The surface this nanobody covers on the ChrB C-terminal domain-containing protein, a bacterial target, is a mix of greasy and charged side chains. It takes in the start of the chain (Met1, Lys2, Trp3), the helical residues Leu24 and Phe73, and loop residues including Ala47, Ile48, Lys56, Tyr57 and Asp74. Every structure and binding effect here, however plausible, is computed and not measured. Numbering runs sequentially along each chain, with no antibody scheme.

Target: MKWITRSHVHVDRVACPWLIRRFLDSEAQFLFAPKSQVLVVAEKEGAISFDTPGAKYHHDGDLCTFSVLVREFDLTDKALQRMARVVNAADTGKMDADPLAAGFEAIAVGYGLRYPDDRVNLEKQFEVYDALYAWCRLEVAGHS

Starting nanobody: EVQLVESGGGLVQAGGSLRLSCVASGITIGNGMLAWYRQPPGNERDWVATIVGDSTYYADSVKGRFTVSRDNAKNTLYLQMNSLEPEDTATYYCWDFKRRIWGQGTLVTVSS

Folding the sequences together gives this model.
């Protein structure tokens, strides 16, 4: 399926594509457009919109779009829930809500500077998100 | 137990029509995200169409020919396939995104 968000990906707009590709739609194609064009391009391309005003999936109160997707698709994986705490804190600016949030946000800024092309940026950061997920799996398994 | 069961496949001549059904049991499909996929012989499974709430989404190859719908009273997902082409020959599967389950599939063969 096609999925679309705002161009110039940062935190939630990388985390959501990672979650979609790994857990929801292994053949997901990601499209990017300027904020004012996302919904128009979504209609034209038949794409599911996310993480922009008026999108199909978006922030809900204190939940970032990543956390909304975990809830909406009933992803009960404890490692994903642990990971969602980091992503939510980094995306919403609540840097004291998780000790990884400020560092994770700084790395996301750095990826945007190194890779201004959103598709290249996603490919590079997916390895970071895979590594964070693996660490989250270790964390939750150590407590069973 | 949660199951999805596809039916309505068969042999059809090019230009013909078929309606596939996917009956869910053990769950209520409601306004959830459900999709049709197809696997052509000797190829990988390809996305066909998705329904979520009142919104529908289609692969470019089927847009304007196929219609996805659901009937919540019958707990059933449908795929109406019109103007069938030989390239539409595949095993068709339904998918529930929330429960992450596949149906067993129904074979559609389109002859020239």
């Amino acid at each position: 399926m096609k999925w679309i968000t705002r161009s110039h990906v940062h935190v939630d707009r990388v985390a959501c594509p990672w979650l979609i590709r790994r857990f929801l739609d292994s053949e997901a194609q990601f499209l990017f457009a300027p904020k004012s064009q996302v919904l128009v391009v979504a209609e034209k391309e038949g794409a599911i919109s996310f993480d922009t005003p008026g999108a199909k999936y978006h922030h809900d109160g204190d939940l970032c779009t990543f956390s909304v997707l975990v809830r909406e698709f009933d992803l009960t994986d404890k490692a994903l829930q642990r990971m969602a705490r980091v992503v939510n804190a980094a995306d919403t600016g609540k840097m004291d809500a998780d000790p990884l949030a400020a560092g994770f946000e700084a790395i996301a800024v750095g990826y945007g500077l190194r890779y201004p092309d959103d598709r290249v940026n996603l490919e590079k950061q997916f390895e970071v998100y895979d590594a964070l997920y693996a660490w989250c799996r270790l964390e939750v398994a150590g407590h069973s | 137990e949660v199951q999805l069961v596809e039916s309505g496949g068969g042999l059809v001549q090019a230009g013909g029509s078929l309606r596939l059904s996917c009956v869910a049991s053990g769950i209520t499909i409601g306004n959830g995200m459900l999709a049709w996929y197809r696997q052509p012989p000797g190829n990988e499974r390809d996305w066909v169409a998705t329904i979520v709430g009142d919104s529908t989404y289609y692969a470019d190859s089927v847009k304007g020919r196929f219609t996805v719908s659901r009937d919540n009273a019958k707990n059933t997902l449908y795929l109406q396939m019109n103007s069938l082409e030989p390239e539409d020959t595949a095993t068709y599967y339904c998918w529930d995104f929330k429960r992450r389950i596949w149906g067993q599939g129904t074979l559609v063969t389109v002859s020239s």

Each variant is compared with the parent sequence, meaning the best design up to that point.

First comes F97L. The binder's Phe97, in CDR3, rests against the target's Met1, Leu24 and Phe73. So, F97L versus the parent sequence: the variant is predicted to bind far more weakly. It has no reliable docking position. Leucine is hydrophobic too, but probably lacks the broad, flat face needed to span these side chains.

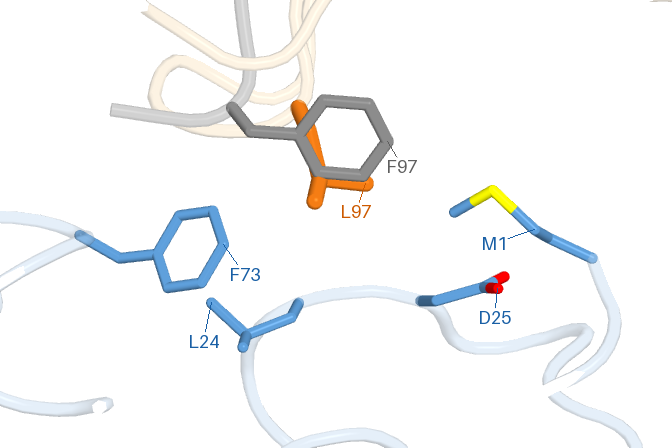
F97L near the target's Met1, Leu24, Asp25 and Phe73, with the old side chain gray, the new one orange and target residues blue. In every panel, a dashed line is a polar contact in that particular model; only those that persist from model to model count as bonds in the text.

F97I puts a beta-branched side chain in place of the same ring, beside the same target residues. Adding it to the binder should make binding much weaker. Again the model cannot settle on a complex, which suggests that this patch needs the size or aromatic character of phenylalanine.

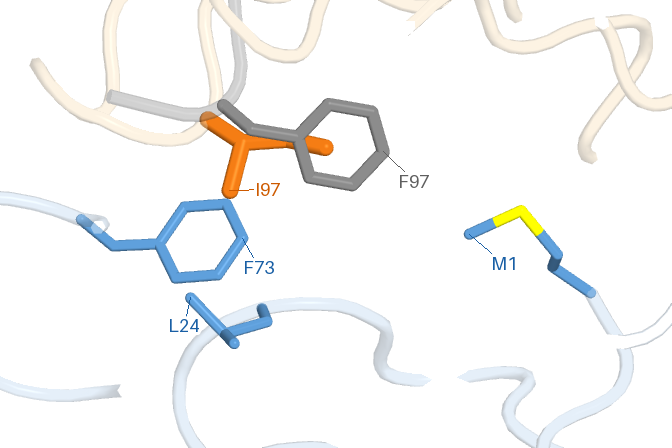
F97I beside the target's Met1, Leu24 and Phe73.

V52Y moves to CDR2, where the binder's Val52 leans on the target's Lys56. The replacement is a large predicted loss for binding, with no trustworthy pose. A rigid ring may simply be too big for the space that valine occupies.

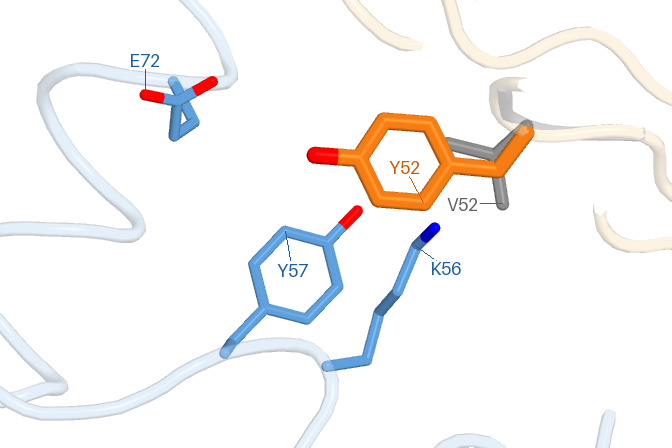
V52Y overlaid on the parent's pose, with the target's Lys56, Tyr57 and Glu72.

R100L replaces a CDR3 arginine that hydrogen-bonds to the backbone of the target's Phe73. The computed verdict is strongly detrimental, and the binder's placement becomes uncertain. Leucine's side chain cannot donate a hydrogen bond, so an anchor is presumably gone.

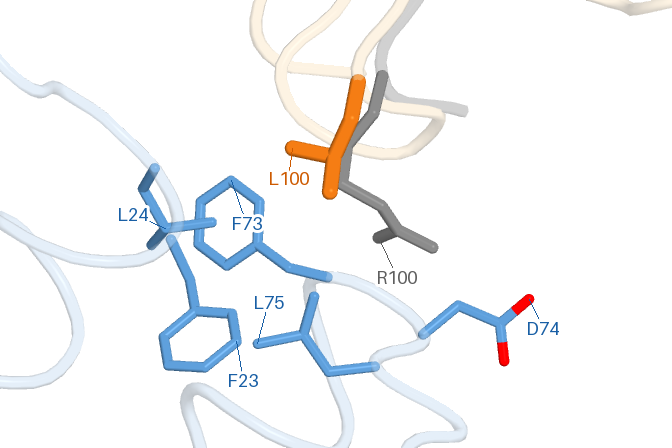
R100L with the target's Phe23, Leu24, Phe73, Asp74 and Leu75.

S55Q/Y57L changes two CDR2 residues: the binder's Ser55 grazes the target's Lys56, and the binder's Tyr57 lies over the target's Ala47 and Ile48. Against the parent sequence, this variant loses heavily on predicted affinity. No dependable complex emerges. Removing the ring from that nonpolar spot is a plausible cause, but the glutamine could also contribute.

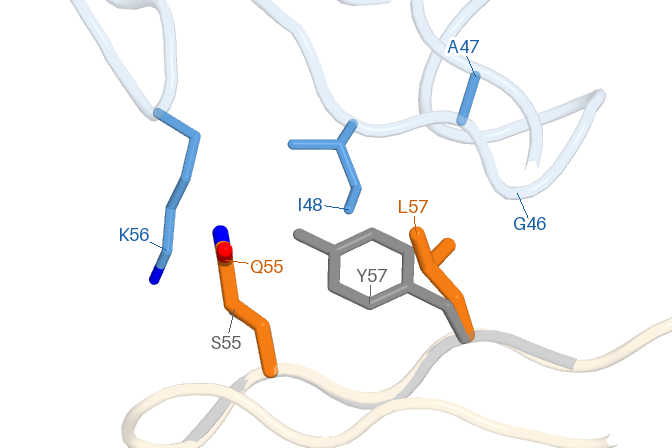
S55Q/Y57L overlaid on the parent's pose, near the target's Ala47, Ile48 and Lys56.

Y57R alters only the binder's tyrosine over the target's Ala47 and Ile48. Compared with the parent sequence, it is expected to bind far more weakly, and it finds no convincing fit. A flexible, charged side chain is probably a poor cover for two nonpolar residues.

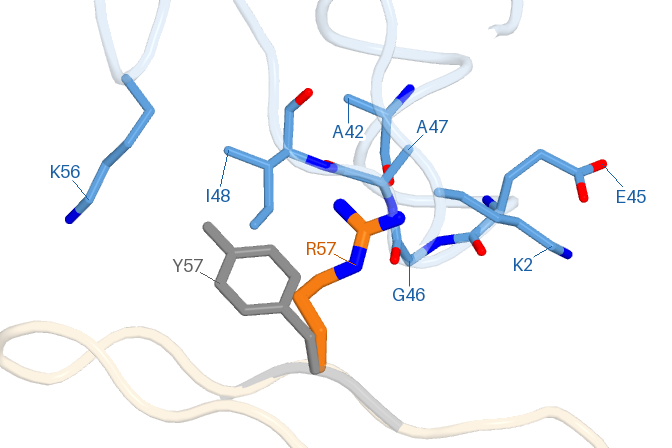
Y57R overlaid on the parent's pose, among target residues including Glu45, Ala47, Ile48 and Lys56.

T50A/R100W shrinks the binder's Thr50, which touches the target's Met1, and swaps out the arginine bonded to the target's Phe73 backbone. Adding this pair should weaken binding sharply. The model gives no clear arrangement. Alanine offers less surface and tryptophan lacks arginine's charge and flexibility, so either could be responsible.

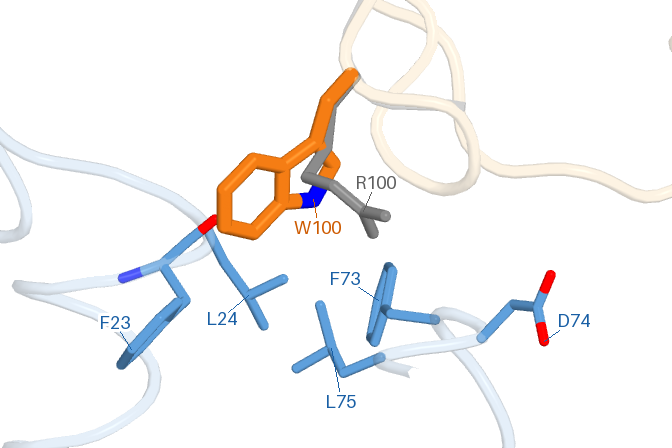
R100W, from T50A/R100W, overlaid on the parent's pose near the target's Phe73, Asp74 and Leu75.

Y57S/R100T puts small hydroxyl side chains where the binder meets the target's Ala47 and Ile48 and the Phe73 backbone. It is a major loss for modelled binding, again without a settled pose. Both replacements are likely too short to reach the old partners, though their effects cannot be separated.

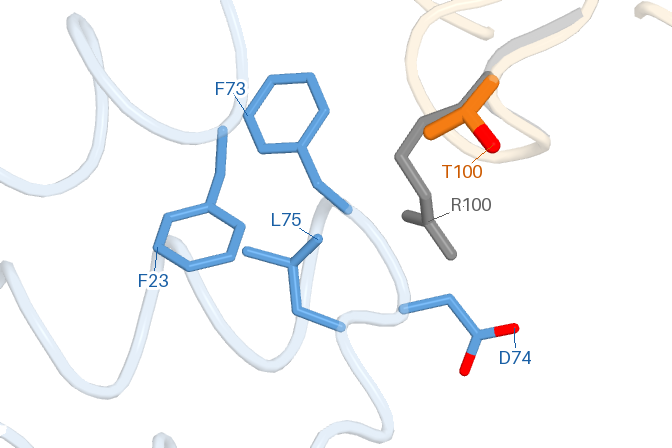
R100T, from Y57S/R100T, overlaid on the parent's pose near the target's Phe73, Asp74 and Leu75.

R100E reverses the charge of the residue that bonds to the target's Phe73 backbone. The predicted verdict is severely detrimental, and the docking is unresolved. Glutamate cannot donate to a backbone carbonyl, and the target's nearby Asp74 may repel it.

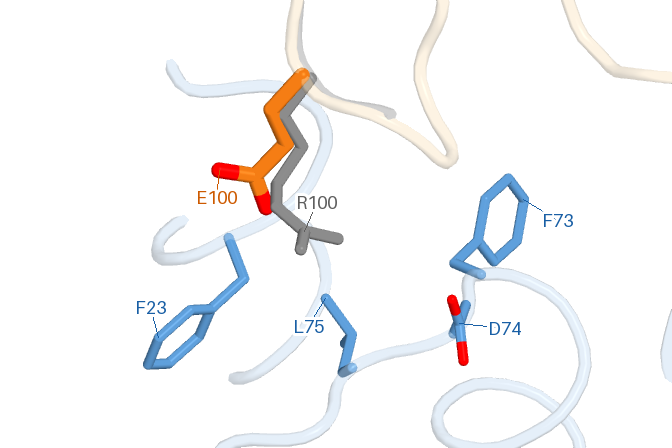
R100E overlaid on the parent's pose, with the target's Phe23, Phe73, Asp74 and Leu75.

G53D/D54S changes two CDR2 residues, neither of which makes steady contact with the target. Against the parent sequence, the variant wins by a wide margin on predicted affinity. The binder's new Asp53 forms a salt bridge with the target's Lys56, and its Ser55 gains a hydrogen bond to the same lysine, while Ser54 has no lasting contact. Shifting the negative charge by one position seems to bring it within reach of the lysine, although a change in loop shape from either replacement may also matter. This variant becomes the parent sequence.

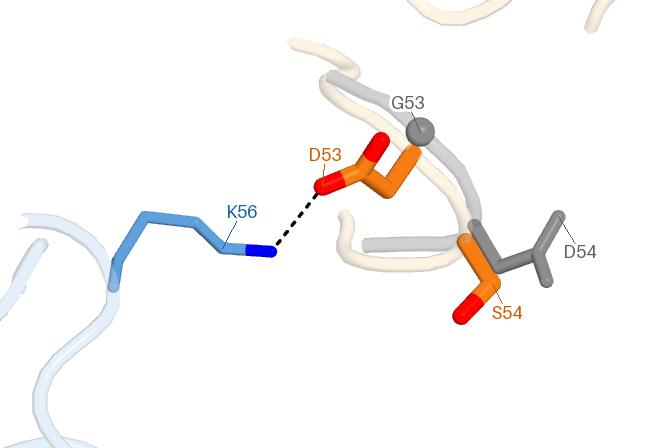
G53D/D54S beside the target's Lys56.

In V52F/K98R, the binder's Val52 now only brushes the target's Lys56 and Tyr57, and its CDR3 Lys98 lies against the target's Asp74. Next to the new parent sequence, the variant is predicted to bind much more weakly. It cannot be placed with confidence. The result echoes V52Y and fits crowding by a ring at position 52, but the arginine is never tested alone.

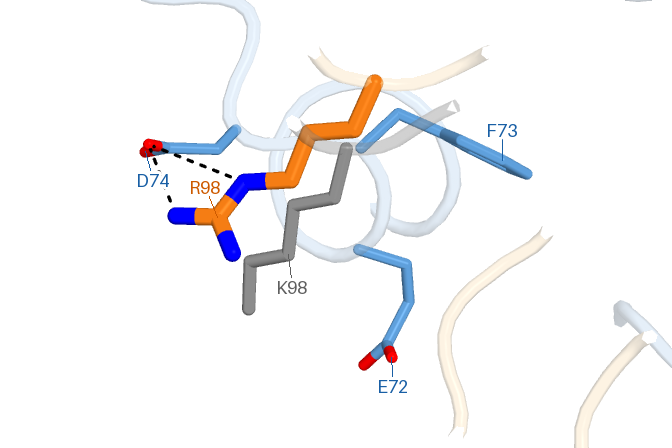
K98R, from V52F/K98R, with the target's Glu72, Phe73 and Asp74.

V52I adds one carbon to that valine, with its light touch on the target's Lys56 and Tyr57. This replacement should make binding tighter. The binder's Ile52 sits snugly against the target's Ile48 and Tyr57, while its CDR1 Met33 trades the target's Tyr57 for Met1 and Trp3. There is apparently room for a little more aliphatic bulk, though not for a ring. V52I joins the parent sequence.

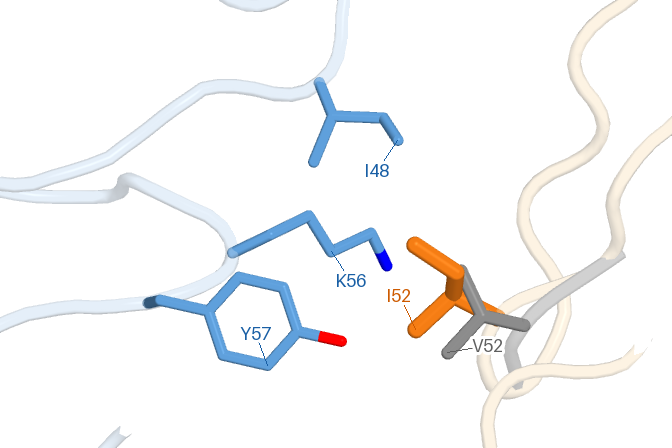
V52I with the target's Ile48, Lys56 and Tyr57.

T50V exchanges a hydroxyl for a methyl on the binder residue touching the target's Met1. It is a large computed loss for binding. Val50 still touches Met1, so the contacts do not explain the drop. The hydroxyl may help support the binder's own local structure, but that is a guess.

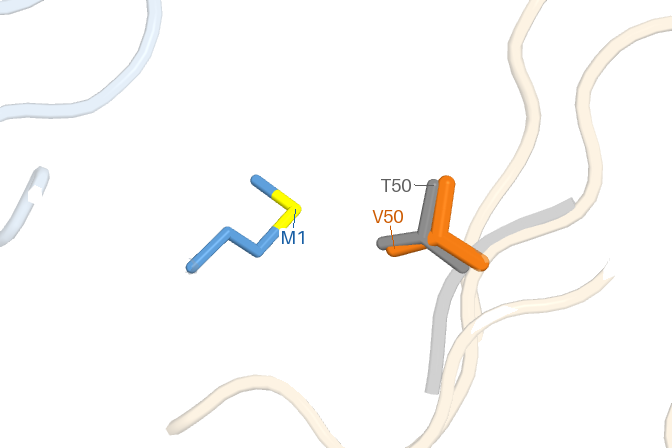
T50V next to the target's Met1.

I52V/R100Q restores valine where the binder's Ile52 meets the target's Ile48 and Tyr57, and replaces Arg100, now hydrogen-bonded to the backbone of both Phe73 and Asp74 on the target. The modelled verdict is heavily detrimental, with no credible pose. The previous parent docks with valine and differs from this variant only by R100Q, which points to the glutamine. It can donate hydrogen bonds, but presumably lacks the reach or charge required.

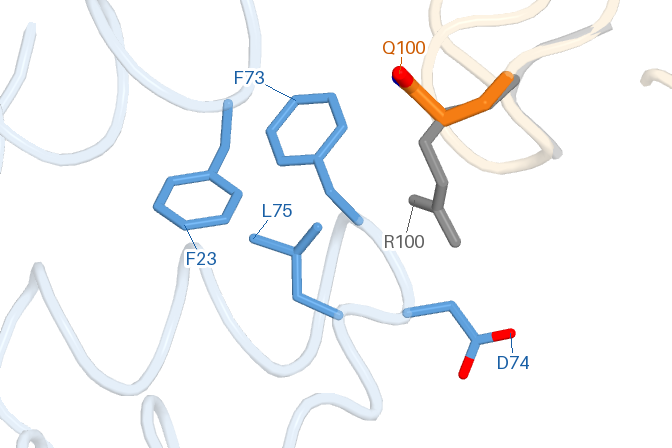
R100Q, from I52V/R100Q, overlaid on the parent's pose near the target's Phe73, Asp74 and Leu75.

T50S/Y57W trims the binder's threonine at the target's Met1 and enlarges the ring over the target's Ala47 and Ile48. Against the parent sequence, it loses badly on expected affinity, and no firm binding mode appears. Serine may cover too little or tryptophan may fit poorly; the pair does not reveal which.

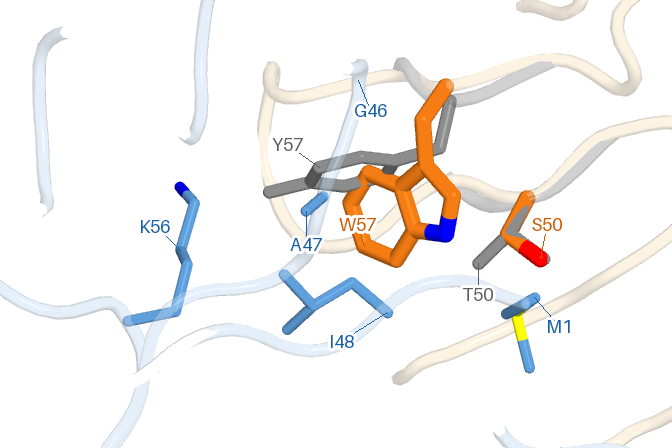
T50S/Y57W overlaid on the parent's pose, with the target's Met1, Ala47, Ile48 and Lys56.

The best design overall carries V52I/G53D/D54S. It is predicted to bind far better than the starting nanobody, though its modelled interface is only moderately confident.

Final nanobody: EVQLVESGGGLVQAGGSLRLSCVASGITIGNGMLAWYRQPPGNERDWVATIIDSSTYYADSVKGRFTVSRDNAKNTLYLQMNSLEPEDTATYYCWDFKRRIWGQGTLVTVSS

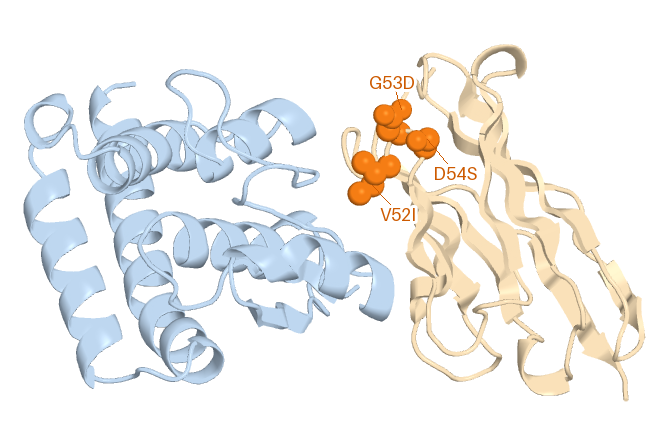
The final complex, with the target pale blue, the binder pale orange and side chains that differ from the start as orange spheres.

For this target, the predictions favor a closely fitted nonpolar center with polar anchors around it. The target's Met1 is covered by the binder's Met33, Trp47, Thr50 and Phe97, with that phenylalanine also reaching the target's Leu24 and Phe73. The binder's Tyr57 suits the target's Ala47 and Ile48, and a medium aliphatic side chain, Ile52, suits the target's Ile48 and Tyr57. At the rim, the binder's Arg100 bonds to the target's Phe73 and Asp74 backbone, its Lys98 rests alongside, and its Asp60 pairs with the target's Lys2. The models also favor the binder's Asp53/Ser54 loop near the target's Lys56, although the final model shows the Ser55 hydrogen bond there and not the Asp53 salt bridge. They disfavor rings at binder position 52, leucine or isoleucine at 97, and every variant tried that gives up Thr50, Tyr57 or Arg100.